# Editing a minibinder against phosphoribosylpyrophosphate synthetase

The binder covers a patch of strands, flanking helices and loops on phosphoribosylpyrophosphate synthetase from Fulvivirga, possibly a single domain of the enzyme. This surface mixes nonpolar side chains with acidic ones. Every structure and effect described here comes from computer prediction, not from experiment.

Target sequence: MSTHNLKPLSEVIDDLKKKGFDTDFIYRDGKLHAMNKDKSYNAEDITIKEEYRFEGDSDPADMSILYAIVTSDGEKGSVVDTYGAESDTDLEEFLGHARYEA

Starting binder, 76 residues: SEEEREEREYLKKNFQAYVLILAQFAYSEDGDIFTEEDIEFIEEMAEKGGPEVVEENFPRFKEIVDKYEEWKRRRR

The predicted pose of the binder on its target:
Amino acid sequence: MSTHNLKPLSEVIDDLKKKGFDTDFIYRDGKLHAMNKDKSYNAEDITIKEEYRFEGDSDPADMSILYAIVTSDGEKGSVVDTYGAESDTDLEEFLGHARYEA
Amino acid sequence: SEEEREEREYLKKNFQAYVLILAQFAYSEDGDIFTEEDIEFIEEMAEKGGPEVVEENFPRFKEIVDKYEEWKRRRR
Repeated sequence: MSTHNLKPLSEVIDDLKKKGFDTDFIYRDGKLHAMNKDKSYNAEDITIKEEYRFEGDSDPADMSILYAIVTSDGEKGSVVDTYGAESDTDLEEFLGHARYEA
Repeated sequence: SEEEREEREYLKKNFQAYVLILAQFAYSEDGDIFTEEDIEFIEEMAEKGGPEVVEENFPRFKEIVDKYEEWKRRRR
């Protein structure tokens, strides 16, 4: 029997912070913004290093995807997509134009 | 109480996760569950960033988290 991956988003974030991915990003107004820094980015400025999907019912991150990213000017951090079943999110389309690493 | 202590520790442990989620959700089409005051608080937490904010603002932080969790329950 497979167990659900119950590693919560908070643990993934802590792990990423230990690797230097400690900038929080927020998508708004067609660009990805680095919080606490006066910087914003287009999709081509973004490389997605990892993608973490959360499916657990009791996880605060339920129905969420965390992307670990690096920007062209060297910022490292994460952005979360809190997608509902009917939500229309431009973030998913935006990240479709970003660069990806396996 | 032990239950209250456990809840505070849970919210502190999940502070960064909730802040990321809440900040992104506030700019979504469903973010209208939050008042302008809620959004200002979320933005302050994201800027100041630390689990000590939970201790200093526990009732307020919990209120915002509860709104989001109720929204999730209704949408599932």

The binder's first helix supplies most of the initial contacts, lying across the target's L9, I26, P60 and V80. Each mutant is built from and compared with the baseline, the best design so far.

## I39V

Does trimming a side chain in binder helix 2 matter? Predicted affinity is essentially unchanged, and the baseline stays. Neither isoleucine nor valine makes steady contact with the target.

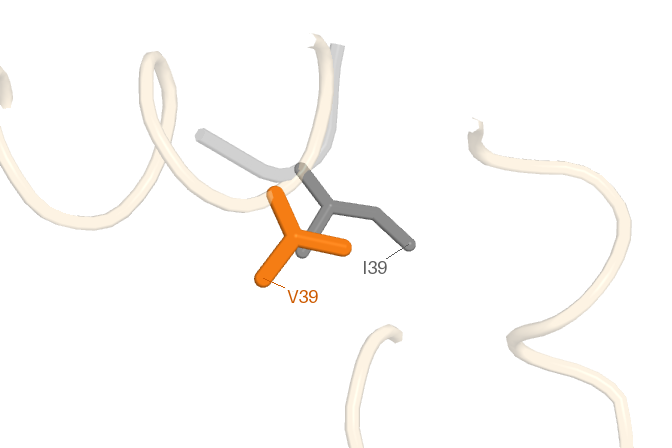
I39V has no target residue close enough to draw; close-ups show old side chains in gray, new ones in orange and target residues in blue. Throughout, dashed lines are the polar contacts of just the one model drawn; the text counts only contacts that most of the models share.

## L20V+Q24L+Y27D+E29R

What happens when helix 1 and the following loop change together? Predicted affinity falls sharply, and the mutant cannot be placed reliably. In the baseline, binder L20, Q24 and Y27 cover the target's strands, with Q24 hydrogen-bonding to the backbone of target Y27. Leucine cannot make that bond, though any of the edits could contribute.

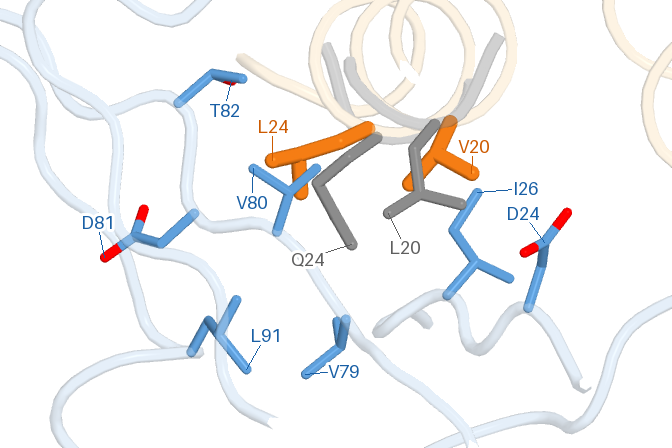
Q24L and L20V, laid onto the earlier pose, near target D24, I26 and V80.

## L20T+Y27R+E69L

How about two polar residues in helix 1 and a leucine in helix 4? The mutant is predicted to bind far worse, with no dependable pose. Binder L20 lay against target D24 and V80, and binder Y27 against I26 and R28. Lost nonpolar cover and an arginine facing R28 are plausible causes.

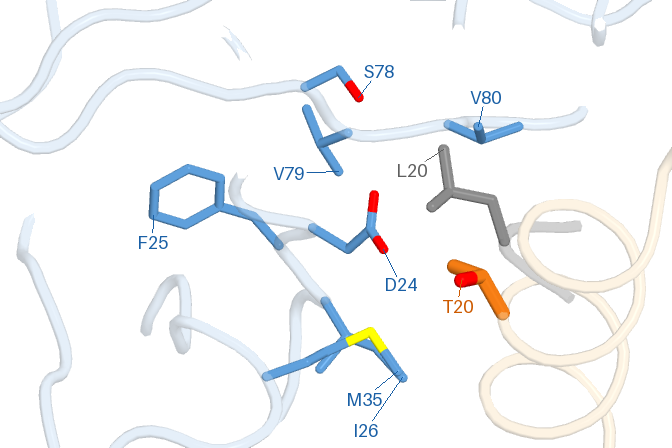
L20T near target D24, I26 and V80.

## I21L

Can an isomer make a difference? The modelled interaction gets stronger, and I21L enters the baseline. Leucine keeps target L9 and V80 but gives up P60, A61 and T82. Meanwhile, binder Y68 gains a hydrogen bond to T82, and K72 gains one to the backbone of D62. Leucine's different branching may let helix 4 settle against the target.

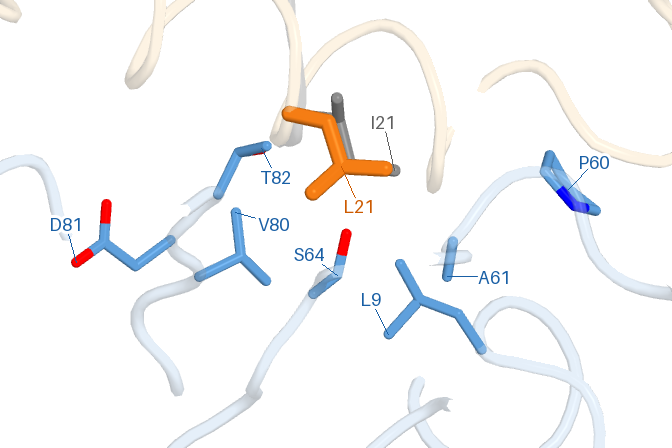
I21L among target L9, P60, V80 and T82.

## A17L+L20W+Q24L+Y68H

What does a greasier helix 1 do, alongside a histidine in helix 4? This is a much poorer predicted binder, and its position is uncertain. Larger residues replace binder A17, beside target L9 and S10, and L20, beside D24. Crowding is possible, but the hydrogen-bonding Q24 and Y68 are also replaced.

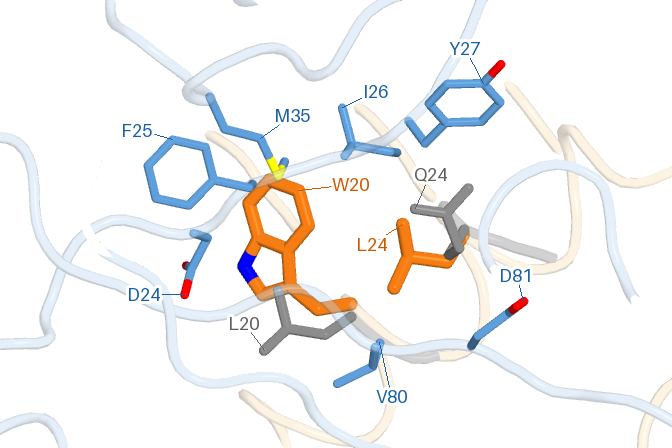
Q24L and L20W, laid onto the earlier pose, near target D24, I26 and Y27.

## D32G

Does a glycine in a binder loop change anything? Predicted affinity is lower. Neither residue steadily touches the target, although binder F25 loses contact with T82. Added flexibility might be responsible, but the contacts do not settle it.

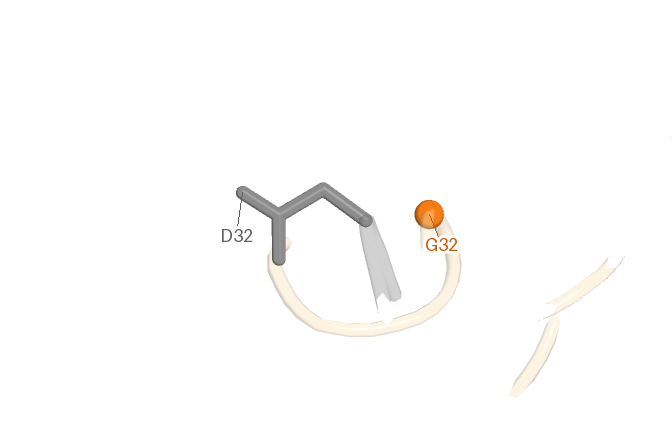
D32G, with no target residue close enough to draw.

## K13R+A17L+E47K+E69R

What follows from more positive charge and a larger residue 17? The modelled interaction gets far weaker. The three charged positions only graze the target, before and after. Binder L17 retains target L9 but loses S10, the pose shifts, and binder Y10, N14 and Y18 all leave P60. The leucine may wedge helix 1 out of place.

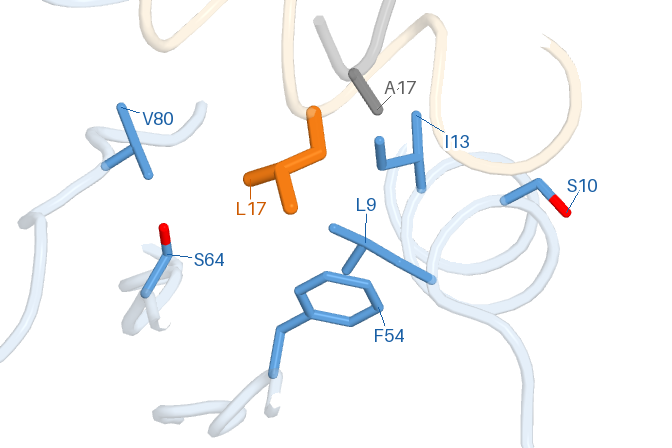
A17L beside target L9, S10 and I13.

## E29F+E47V+K72Y+R75H

How do ring-bearing side chains and a valine fare in place of charged ones? The mutant is predicted to bind worse. Binder F29 reaches target Y83, and Y72 rests on D59, D62 and M63. However, K72's hydrogen bonds to the backbone of P60 and D62 disappear, as does helix 1's hold on P60. The new packing apparently fails to compensate.

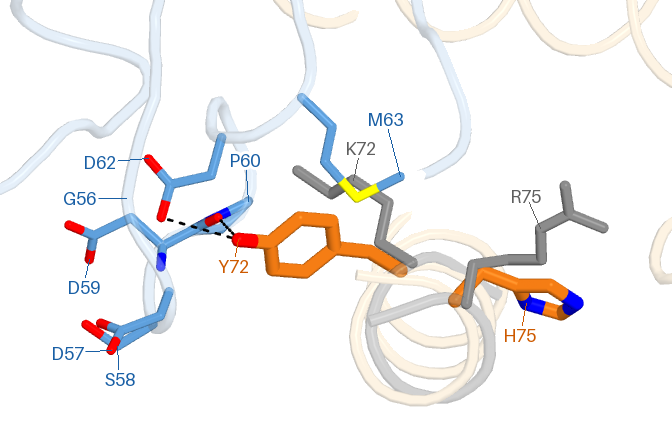
K72Y and R75H near target D59, P60, D62 and M63.

## A17L+L20I+F58Y

What about three edits that add no charge? Predicted affinity drops steeply. Binder L17 trades target S10 for P60, I20 adds V80, and position 58 stays out of contact. Elsewhere, binder Y10 leaves P60, while F25 and Y68 lose their packing against T82. A17L has again accompanied a large loss, suggesting limited room there, though it is never tested alone.

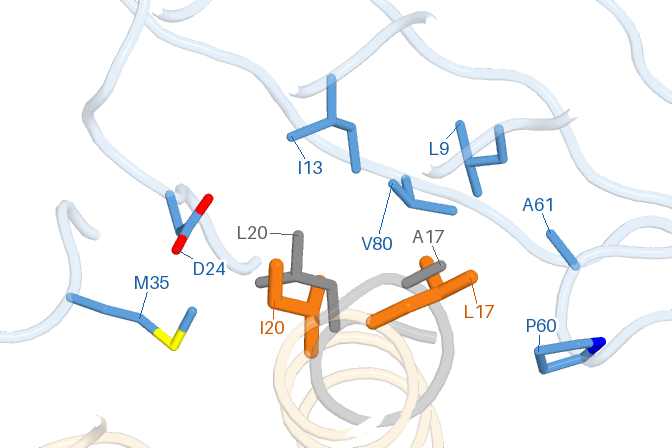
A17L and L20I near target L9, D24, P60 and V80.

## Y10V+L20Q+L21R+Y68H

What if both tyrosines shrink and both leucines turn polar? This mutant is a poorer predicted binder. In a shifted pose, binder Q20 takes over Q24's hydrogen bond to target Y27. R21 abandons L9 and V80 for T82, while V10 and H68 make no lasting contact. Arginine probably suits the nonpolar patch poorly, but its effect is not isolated.

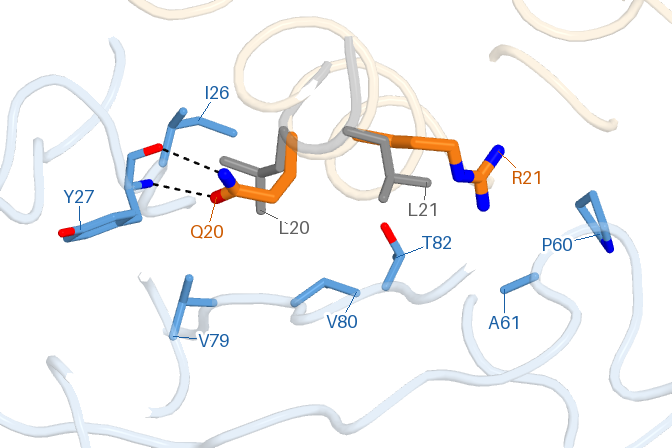
L21R and L20Q near target I26, Y27, V80 and T82, with the old binder laid onto the new pose.

## E44D

Does shortening an acidic side chain in helix 2 register? The modelled interaction weakens. Position 44 has no steady target partner either way, yet binder K72 loses its bond to D62. Aspartate favors helices less than glutamate does, so the effect may be indirect.

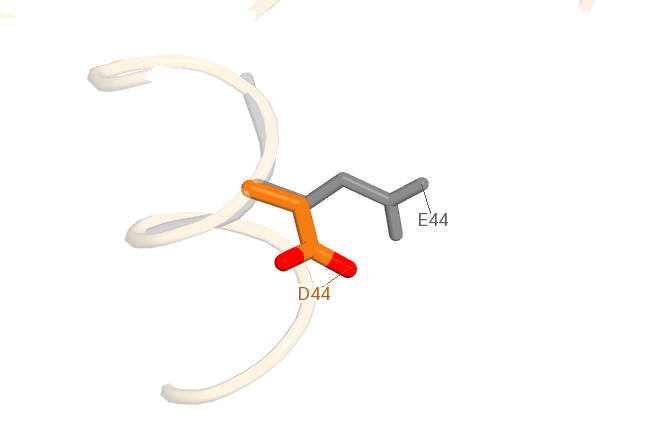
E44D, with no target residue close enough to draw.

## E29H+A46P+K72E

How does the binder respond to a histidine, a proline and a charge reversal? Predicted affinity falls. Binder H29 removes a like-charge pairing with target D90, and P46 nestles against M35 and N36. But E72 puts a negative charge beside D62 where lysine donated hydrogen bonds, and helix 1 slips off P60. Repulsion may contribute, as may proline's strain on helix 2.

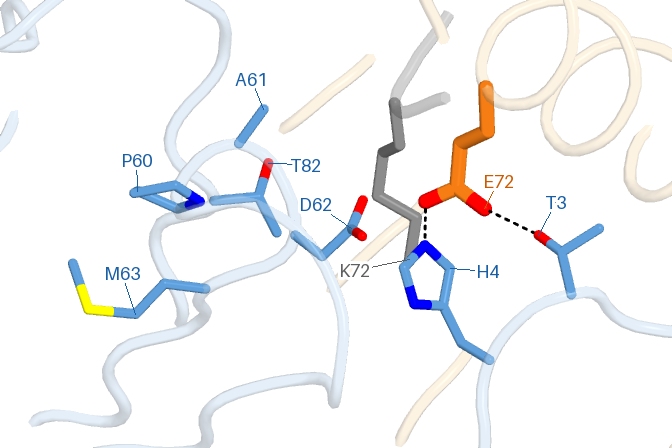
K72E near target P60, D62 and M63.

## E47R

What does a lone charge reversal at the interface's edge do? Predicted affinity is lower. Arginine makes fuller contact with target N36 than glutamate did, but binder Y10 loses P60, and F25 and Y68 stop packing against T82. The local gain seems to come at the expense of the wider fit.

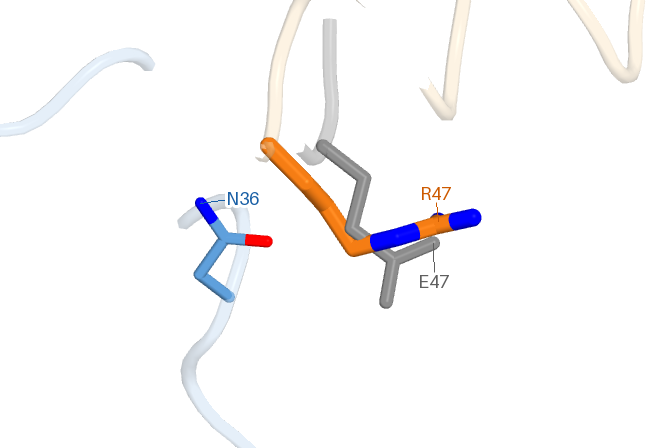
E47R beside target N36.

## Q16N+E29K+E56K

What comes of a shorter amide and two new lysines? Predicted affinity rises, and all three edits join the baseline. Binder N16 touches target S10 and hydrogen-bonds to D14, whereas glutamine bonded to D24. K29 turns the like-charge pairing with D90 into a salt bridge, and K56 makes no steady contact. Either new interaction could help. Positive charge at 29 is no guarantee, since E29R appeared in a far weaker combination.

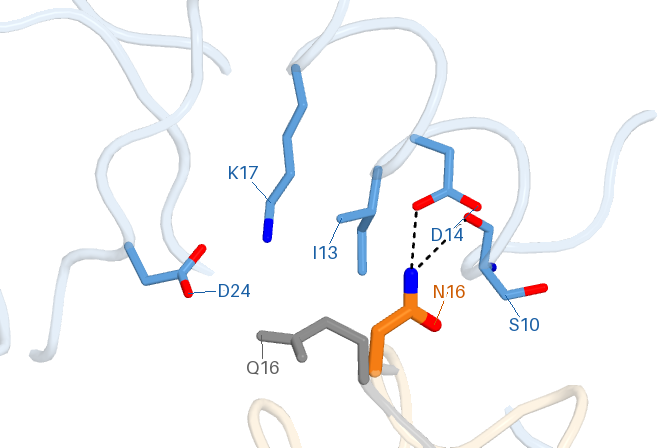
Q16N among target S10, D14 and D24.

## K13R+Q24N+K72L+R76Y

How does another shortened amide fare, with three basic residues swapped? The mutant is predicted to bind much worse. Binder N24 preserves the backbone bond to target Y27. However, L72 cannot hydrogen-bond to the P60 and D62 backbone, and Y76 replaces a salt bridge to D62 with a hydrogen bond. Binder Y10 and N14 also leave P60, and L21 leaves L9. A looser hold on this acidic loop may explain part of the loss.

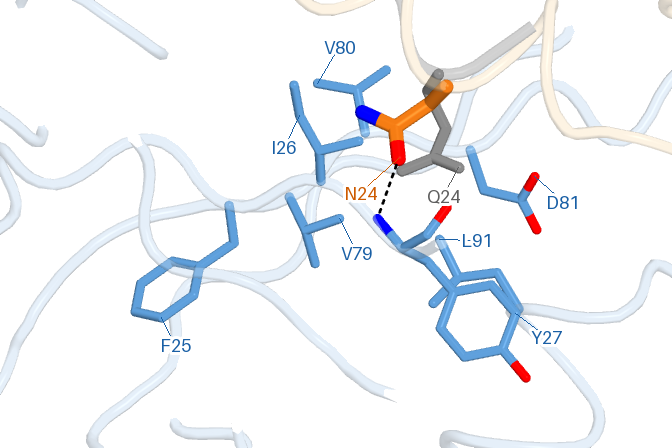
Q24N near target I26, Y27 and V80.

## L11Y+N14H+A23L+I64V

What happens with larger residues along helix 1 and a smaller one in helix 4? The modelled interaction gets stronger, and this mutant becomes the baseline. Binder H14 keeps the S10 hydrogen bond and P60 contact while adding target P8. L23 lies against I26 and M35, where alanine only brushed I26. Y11 and V64 have no steady target contacts, so the added packing at 14 and 23 is the likelier explanation.

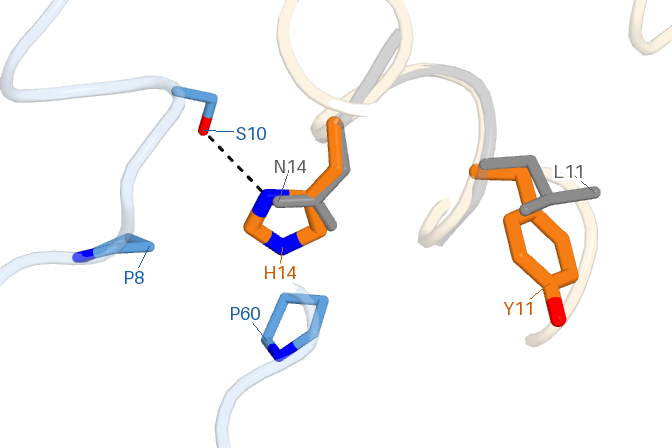
N14H and L11Y near target P8, S10 and P60.

## What the predictions favor

The best design combines I21L, Q16N+E29K+E56K and L11Y+N14H+A23L+I64V. It is a far better predicted binder than the start, with a confidently modelled interface.

Final binder: SEEEREEREYYKKHFNAYVLLLLQFAYSKDGDIFTEEDIEFIEEMAEKGGPEVVEKNFPRFKEVVDKYEEWKRRRR

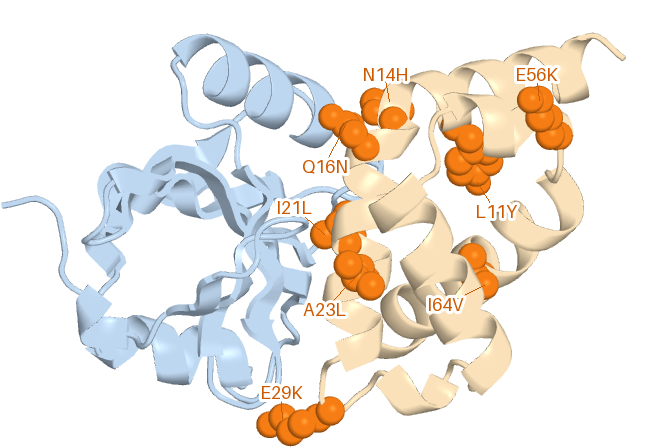
The final complex, with the target pale blue, the binder pale orange and side chains that differ from the start as orange spheres.

The predictions favor a first helix with a small residue at 17 against target L9 and S10, and leucines at 20, 21 and 23 covering D24, L9, V80, I26 and M35. Binder Y10, H14 and Y18 set rings against target P60, while binder Y27 covers I26 and R28. Hydrogen bonds come from binder H14 to S10, N16 to D14, and Q24 to the target's Y27 backbone.

Helix 4 contributes Y68, bonded to target T82, and W71 against M63. Basic residues suit the acidic rim: binder K72 and R76 engage the loop around D62, and K29 sits against D90, though without a salt bridge in the final model.

The predictions argue against bulk at 17, replacing L20, Q24 or K72, and edits that loosen contact with P60 or T82. These warnings rest largely on combined edits, so they are tentative for any one position. D32G and E44D add that even residues away from the interface can lower predicted affinity.